The target is a nucleotidyltransferase domain-containing protein from Phaeodactylibacter sp.

Target sequence: MTNRIESNPYLSTAQMSQIRTLCTQYRVASLHLFGSAVTGHFREDSDVDLLVRFQEMDILEYADNFFDFLDELRKVAKREVDLVIEKDLSNPLLIEEINANKALIYEQEDSKVVA

Starting nanobody binder, numbered sequentially along the chain: DVQLQASGGGSVQAGGSLRLSCVASQNISSSPLMGWYRQVPGSQRERVALIFGDEAYYAGSVEGRFTISRDNAKNSIYLQMNNLKPEDSAVYYCRAAKKRSYWGQGTQVTVSS

Predicted structure:
Amino acid sequence: MTNRIESNPYLSTAQMSQIRTLCTQYRVASLHLFGSAVTGHFREDSDVDLLVRFQEMDILEYADNFFDFLDELRKVAKREVDLVIEKDLSNPLLIEEINANKALIYEQEDSKVVA
Amino acid sequence: DVQLQASGGGSVQAGGSLRLSCVASQNISSSPLMGWYRQVPGSQRERVALIFGDEAYYAGSVEGRFTISRDNAKNSIYLQMNNLKPEDSAVYYCRAAKKRSYWGQGTQVTVSS
């Protein structure tokens, strides 16, 4: 059983399923929802705040995946997306707040266990 | 909504240089990813140069000849292209990520042999 969320008022079960499919397609390692959508202050015009960590890959492929994932997420969510890369966070207070209030959408299965 | 205006293209002989500019309508200092792509008719856009965070990255075919840079005070991204070859001929597009990705309208580069 996973600790991932199945839906919330602003992202349906179907949207979450589509987002998880995009995560596989674009080689995401983990994706979390944070910000107003988790804290209960979300409005109809609010952005969806997402924290992403990608699998290891060539930097040029990573850049392409970031661009395309962002654009596809916007299409699925039908709203603006603030896609934050986990390793780019540097503000300790923001990091602490995000980690305390984030909700798991997707986490890749452990791929290092290969026969 | 961000608008990107690309310029600086033109015609040049092989071995020549051009500098492309891309001006954003809004502050781009917070953009995590921006760069230059190019496209010849009938092909997909291909990646040329990127700034990801504070680091620059290049396609192998242009490394050592092209230099990407940003000037946050002018909301601009540049591509200095040296030792141009006929195969560098294409429409060049800038791209930047913010709440979504944005594309410039393109600027034509034509390199004659």

All structures and binding outcomes here are predictions from modeled complexes, not measurements.

## Trial 1

What happens when the binder takes M34E in CDR1, F52L in CDR2 and R100G in CDR3?

Result: Computed binding goes down. In the starting design, M34 grazes the target's F67, F52 rests against its I59, Y62 and I85, and R100 lies beside its similarly charged R74. The variant cannot be placed reliably, so its contacts give no clue to the cause. The starting design remains the incumbent, the best so far.

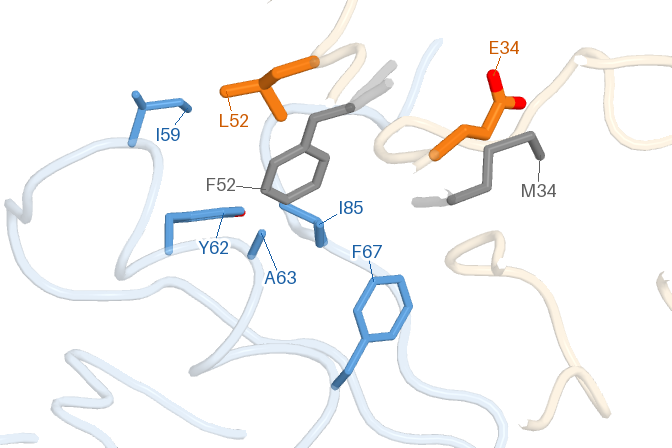
F52L and M34E near target I59, Y62, A63, F67 and I85, with old side chains gray, new ones orange and target residues blue. Throughout, dashed lines are the polar contacts of just the one model drawn; the text follows the consensus of the predictions, so the two can differ.

## Trial 2

How do R95Q and R100S, both in CDR3, fare?

Result: Computed binding drops sharply. The incumbent's R95 lies against target F67 and forms salt bridges with D68 and D71, which neutral glutamine cannot do. That loss may outweigh removing the positive charge beside target R74, though the variant has no dependable pose to confirm it.

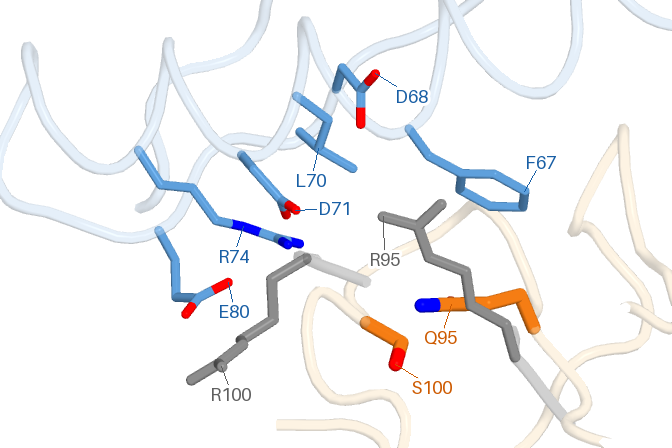
R100S and R95Q with target F67, D68, D71 and R74.

## Trial 3

What about A59Y, at the edge of CDR2, with S101E in CDR3?

Result: The pair brings a large fall in computed binding. Binder A59 only brushes target L60, while S101 touches target F67 and hydrogen bonds to D71. The variant's position is uncertain, but glutamate could repel D71, and tyrosine may be too bulky.

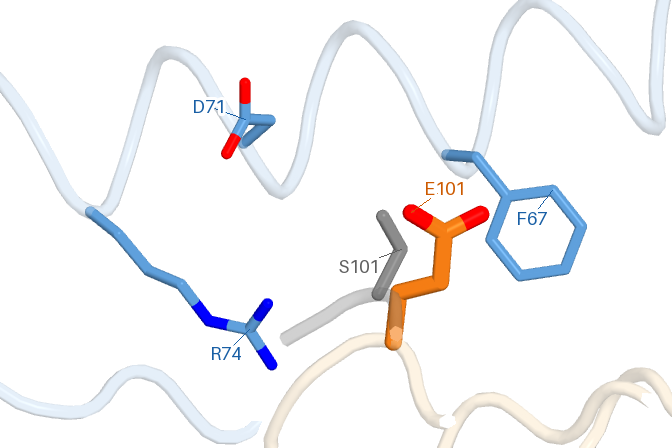
S101E with target F67, D71 and R74.

## Trial 4

Do the neighboring CDR3 substitutions R100G and Y102W change the prediction?

Result: Computed binding goes up, and this becomes the incumbent. Glycine removes the positive charge beside target R74 and only skims the surface. Where Y102 had no steady contact, W102 lies against R74, a pairing that suits an aromatic ring and a cation. Either change could explain the gain.

Elsewhere, binder K99 gains contact with target V81 and D82, while Y37 loses its hold on target D64 and F67, and L50 on target L60.

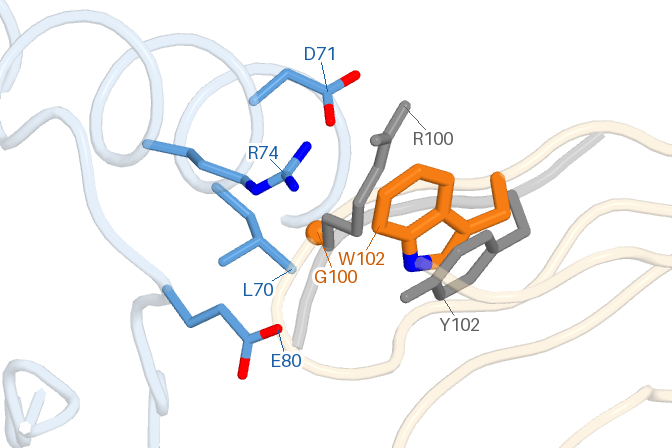
R100G and Y102W with target L70, D71, R74 and E80.

## Trial 5

What do G53S and Y57V do in CDR2?

Result: They raise computed binding, and both are carried forward. Binder G53 had no consistent partner, but serine hydrogen bonds to target D88. Valine keeps tyrosine's contact with target I59, so an aromatic ring seems unnecessary there. The new hydrogen bond is a plausible source of the gain, although it is not tested alone.

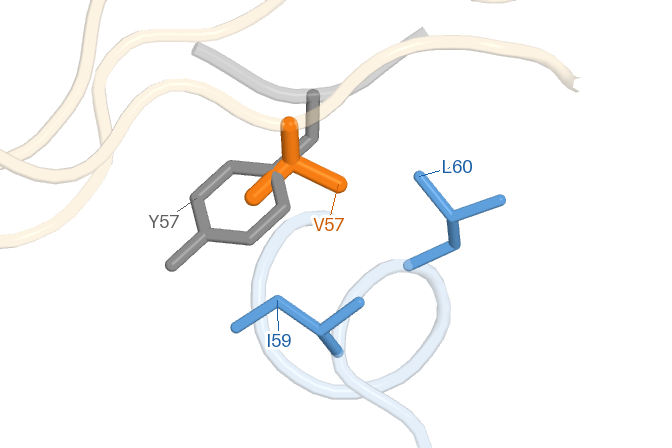
Y57V with target I59 and L60.

## Trial 6

How does the incumbent respond to S53V in CDR2 and K99E in CDR3?

Result: Computed binding falls steeply, and no trustworthy pose emerges. Valine lacks the hydroxyl that S53 offers target D88. Binder K99 sits among the target's D47, E80, V81 and D82, forming a salt bridge with D47, so glutamate would probably be repelled by this acidic patch.

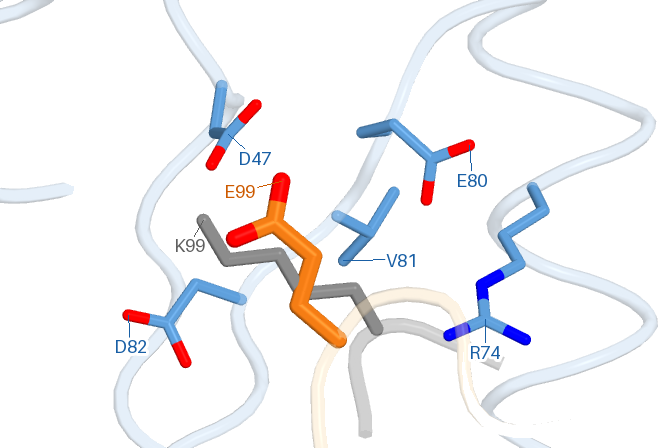
K99E with target D47, E80, V81 and D82.

## Trial 7

Where do L33E in CDR1 and G100T in CDR3 take the design?

Result: Far down in computed binding. The incumbent's L33 nestles against A63, F66 and F67, a hydrophobic face of a target helix where a charge would likely be costly. Threonine also adds bulk where G100 passes close to target L70, D71 and R74. With no reliable pose, neither explanation can be checked.

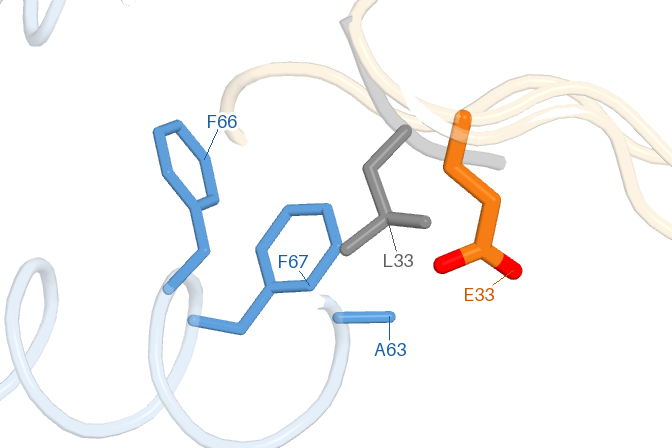
L33E with target A63, F66 and F67.

## Trial 8

What follows from F52P in CDR2 plus K99W and G100N in CDR3?

Result: Computed binding declines heavily. Proline removes the ring that covers target I59, Y62, A63 and I85, and may distort the loop. Tryptophan gives up the salt bridge to target D47, and asparagine is less flexible than glycine. Any of these might matter, as the variant's placement is unresolved.

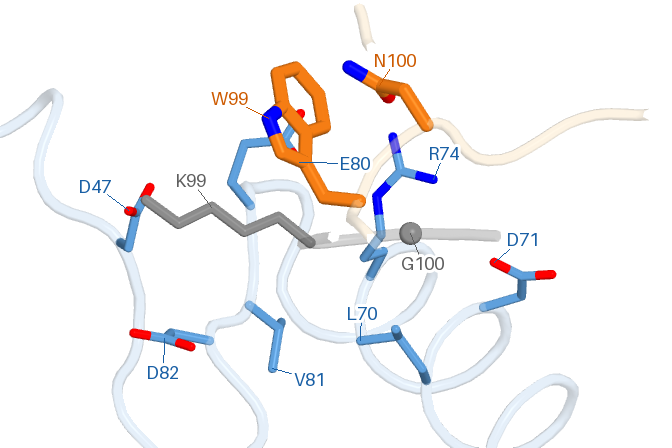
K99W and G100N, with the variant overlaid on the earlier pose, near target D47, D71, R74 and E80.

## Trial 9

What is the effect of M34V, F52L and K98L, one in each CDR?

Result: Computed binding rises, making this the incumbent. L52 keeps phenylalanine's contacts with target I59 and Y62 but gives up A63 and I85. Binder P32 now reaches I85, while K99 loses touch with target D82. Positions 34 and 98 have no steady target contact before or after, so the contacts do not clearly explain the gain.

F52L and R100G have now both appeared in improved designs, which makes M34E the leading suspect in trial 1.

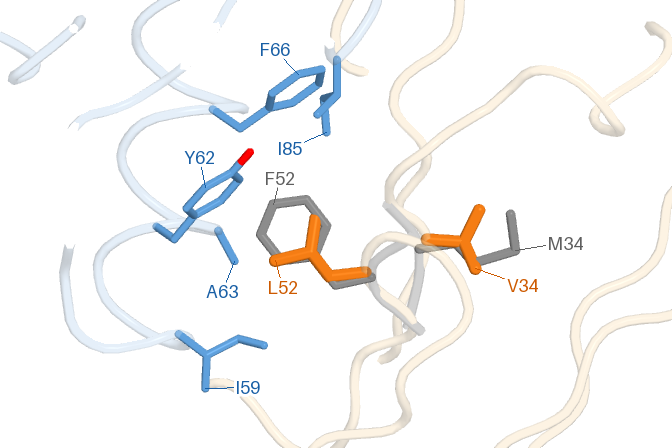
F52L and M34V with target I59, Y62, A63 and I85.

## Trial 10

How do V57W in CDR2 and S101L in CDR3 compare with the incumbent?

Result: Computed binding is much lower. Tryptophan meets the same target residues as valine, I59 and L60, so its bulk finds no new partner. Binder S101 makes a backbone hydrogen bond to target D71, whereas L101 has no steady contact. Leucine has the same backbone, so its side chain may be shifting the loop.

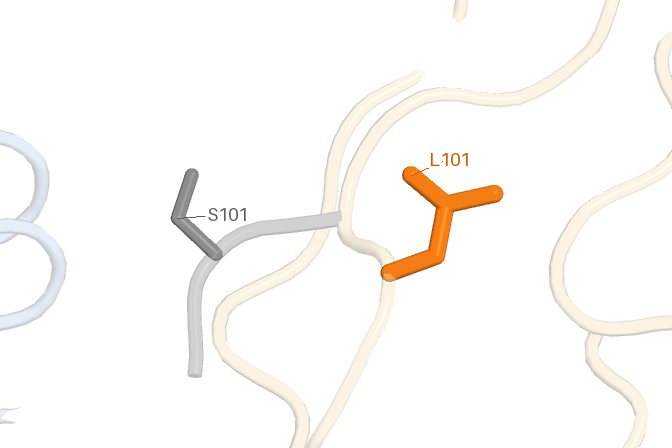
S101L, with the old binder overlaid on the new pose and no target residue close enough to draw.

## Trial 11

What happens with P32S in CDR1 and L52Y in CDR2?

Result: Computed binding goes down a long way. S32 trades proline's contacts with target F66 and I85 for hydrogen bonds to D88. Y52 keeps target I59 and Y62 and adds a hydrogen bond to K87.

Despite other small packing gains, binder S53 loses its bond to target D88, K99 loses contact with target D47 and E80, and R95 comes near the like charge of target R74. The new hydrogen bonds apparently do not make up for this rearrangement.

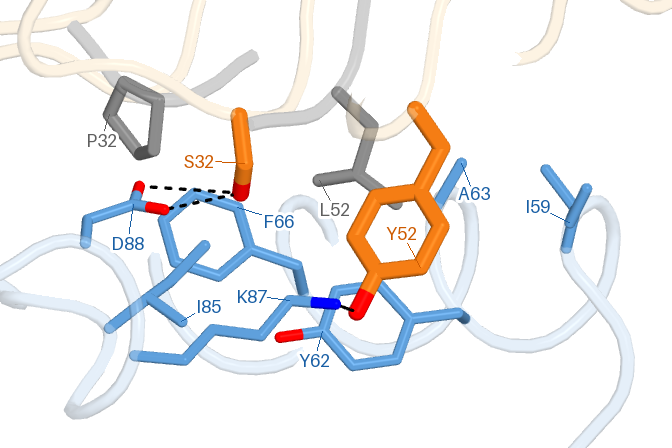
L52Y and P32S with target F66, I85, K87 and D88.

## Trial 12

What do L50E and L52I, both in CDR2, bring?

Result: A large drop in computed binding. Binder L50 lightly touches target L60 and A63, while E50 puts a negative charge near target D64. Isoleucine at 52 keeps leucine's contacts with target I59 and Y62, so repulsion at 50 is the likelier cause.

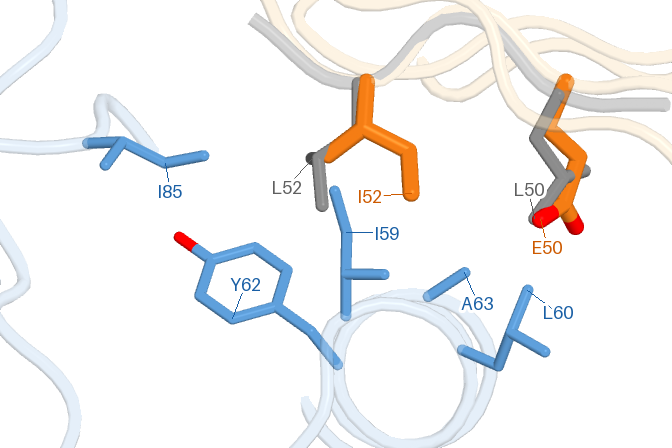
L52I and L50E with target I59, L60, Y62 and A63.

## Trial 13

How does V57N in CDR2 fare alongside S101K in CDR3?

Result: The two send computed binding sharply down, leaving no convincing pose. Polar asparagine seems a poor match for the target's I59 and L60, which valine covers. Lysine might look suited to target D71, but the incumbent bonds to it through the backbone of S101, and a long side chain could disturb that.

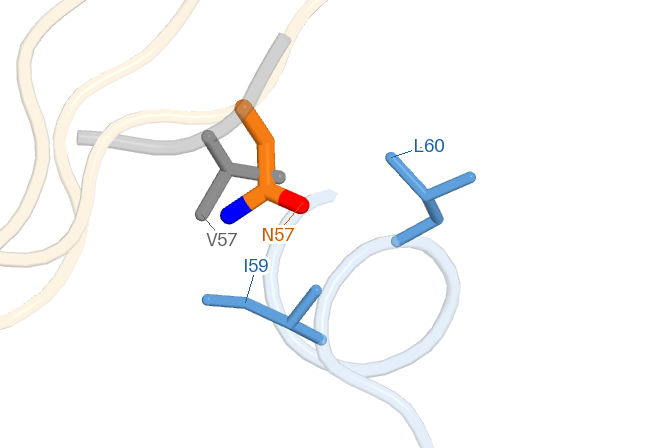
V57N with target I59 and L60.

## Trial 14

What if P32S is paired with A97G in CDR3?

Result: Computed binding falls by a wide margin. Binder S32 again swaps target F66 and I85 for hydrogen bonds to D88. The methyl group of A97 rests against target F66 and F67, which glycine scarcely reaches. Both substitutions take nonpolar surface away from F66, a likely reason for the loss.

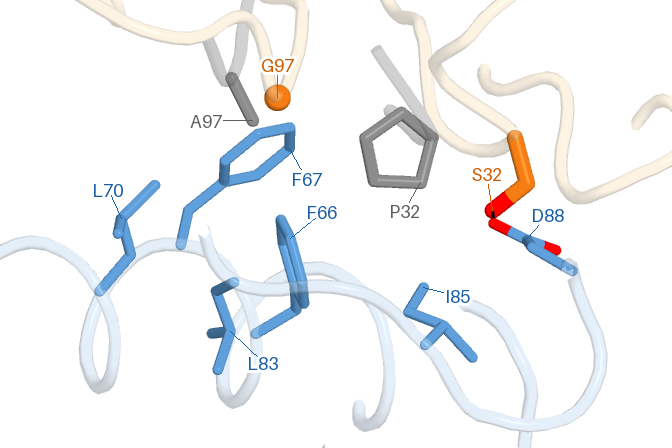
P32S and A97G with target F66, F67, I85 and D88.

## Trial 15

And what if A97G comes with S53L in CDR2?

Result: Computed binding goes down. L53 lies against target I85, K87 and D88 but cannot make serine's hydrogen bond to D88, and G97 retains only a faint contact with target F67. The decline is milder than in trial 14, suggesting that P32S is harder to tolerate than S53L in this company.

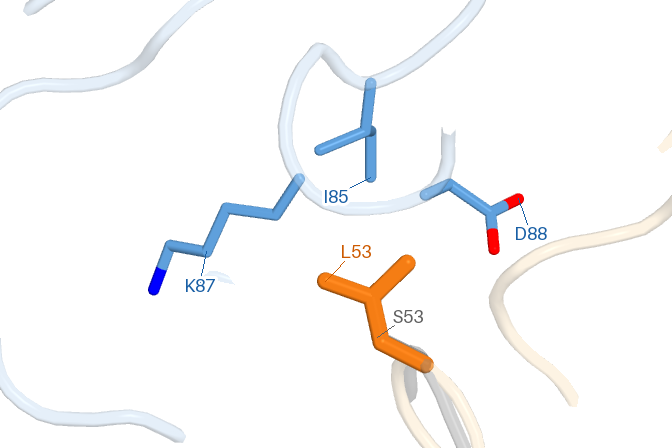
S53L with target I85, K87 and D88.

## Trial 16

What comes of moving an arginine within CDR3, through R95T and S101R?

Result: Computed binding decreases. By now the incumbent's R95 has no steady salt bridges and simply touches target F67, as threonine also does. R101 reaches F67 too, but the backbone hydrogen bond to target D71 disappears, and binder W102 leaves target R74. Those losses may explain the decline.

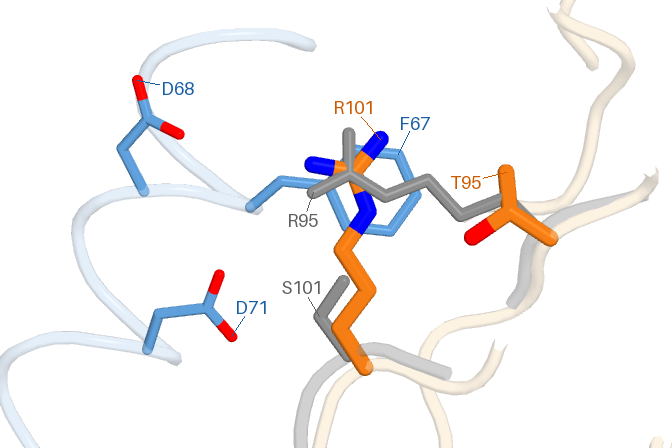
S101R and R95T with target F67, D68 and D71.

## Trial 17

How do R95F and K99T in CDR3 perform?

Result: Computed binding drops steeply. Phenylalanine could in principle suit target F67, but threonine is too short and uncharged to replace the salt bridge between binder K99 and target D47. The variant has no credible pose, so the two effects cannot be separated.

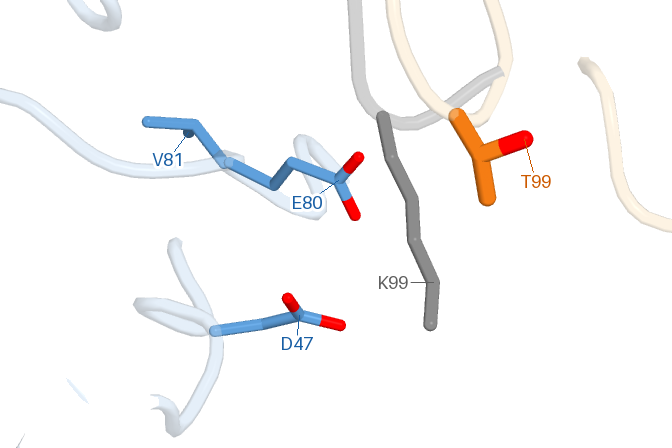
K99T, with the variant overlaid on the earlier pose, near target D47, E80 and V81.

## Trial 18

What happens with L33M in CDR1 and R95L in CDR3?

Result: There is a large loss of computed binding. The incumbent's L33 meets target A63, F66 and F67, and its R95 meets F67. Both replacements are hydrophobic, yet the variant cannot be placed with confidence. The contacts do not explain this, though side-chain shape or the lost positive charge may matter.

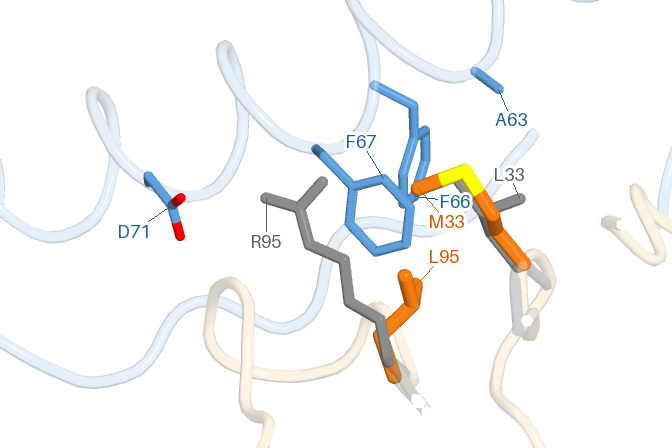
L33M and R95L, with the variant overlaid on the earlier pose, near target A63, F66, F67 and D71.

## Trial 19

What is the outcome of L33N, V57E and S101N, spread across the CDRs?

Result: Computed binding goes far down, with no settled pose. N33 would bring a polar group to target A63, F66 and F67, and E57 a charge to I59 and L60, both probably unfavorable. Asparagine at 101 might also upset the backbone bond to target D71.

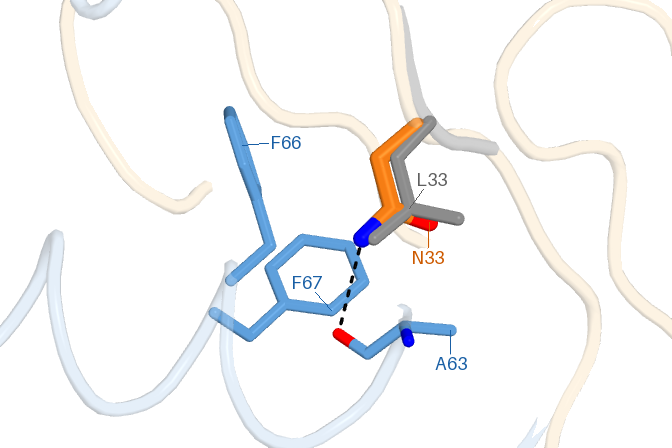
L33N with target A63, F66 and F67.

## What this target wants

The best design comes from trial 9 and carries M34V, F52L, G53S, Y57V, K98L, R100G and Y102W. Its computed binding is far above the starting design's, and its predicted interface is moderately confident.

Final sequence: DVQLQASGGGSVQAGGSLRLSCVASQNISSSPLVGWYRQVPGSQRERVALILSDEAVYAGSVEGRFTISRDNAKNSIYLQMNNLKPEDSAVYYCRAALKGSWWGQGTQVTVSS

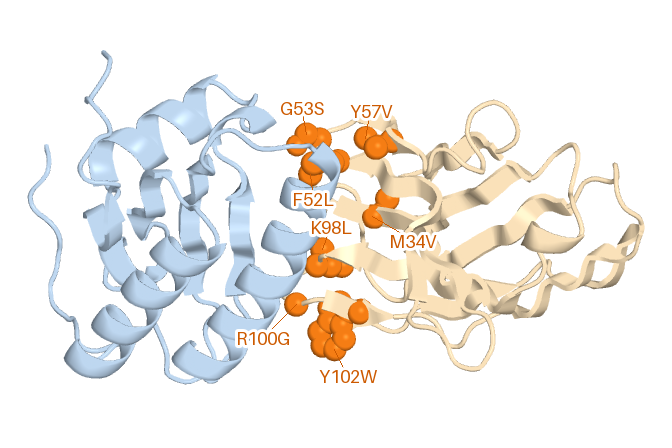
The final complex, with the target pale blue, the binder pale orange and side chains that differ from the start as orange spheres.

Substitutions always came in groups, so preferences at single positions are inferences. The predictions favor a compact hydrophobic center: binder P32, L33 and A97 around target F66, with L33, R95 and A97 against F67, and L52 and V57 over the nearby I59, L60 and Y62.

Around that center, they favor a serine hydroxyl at binder position 53 for target D88, lysine at 99 for D47, and a small serine at 101 whose backbone reaches D71. Binder R47, never varied, keeps a salt bridge to target D64. Beside target R74, glycine at 100 with tryptophan at 102 is preferred to the original arginine and tyrosine.

The predictions argue against negative charges at binder positions 50, 99 and 101, which face acidic target residues, and against polar replacements at 32, 33 and 57. Every variant that replaces L33, R95, K99 or S101 has lower computed binding, so the modeled interface favors keeping them.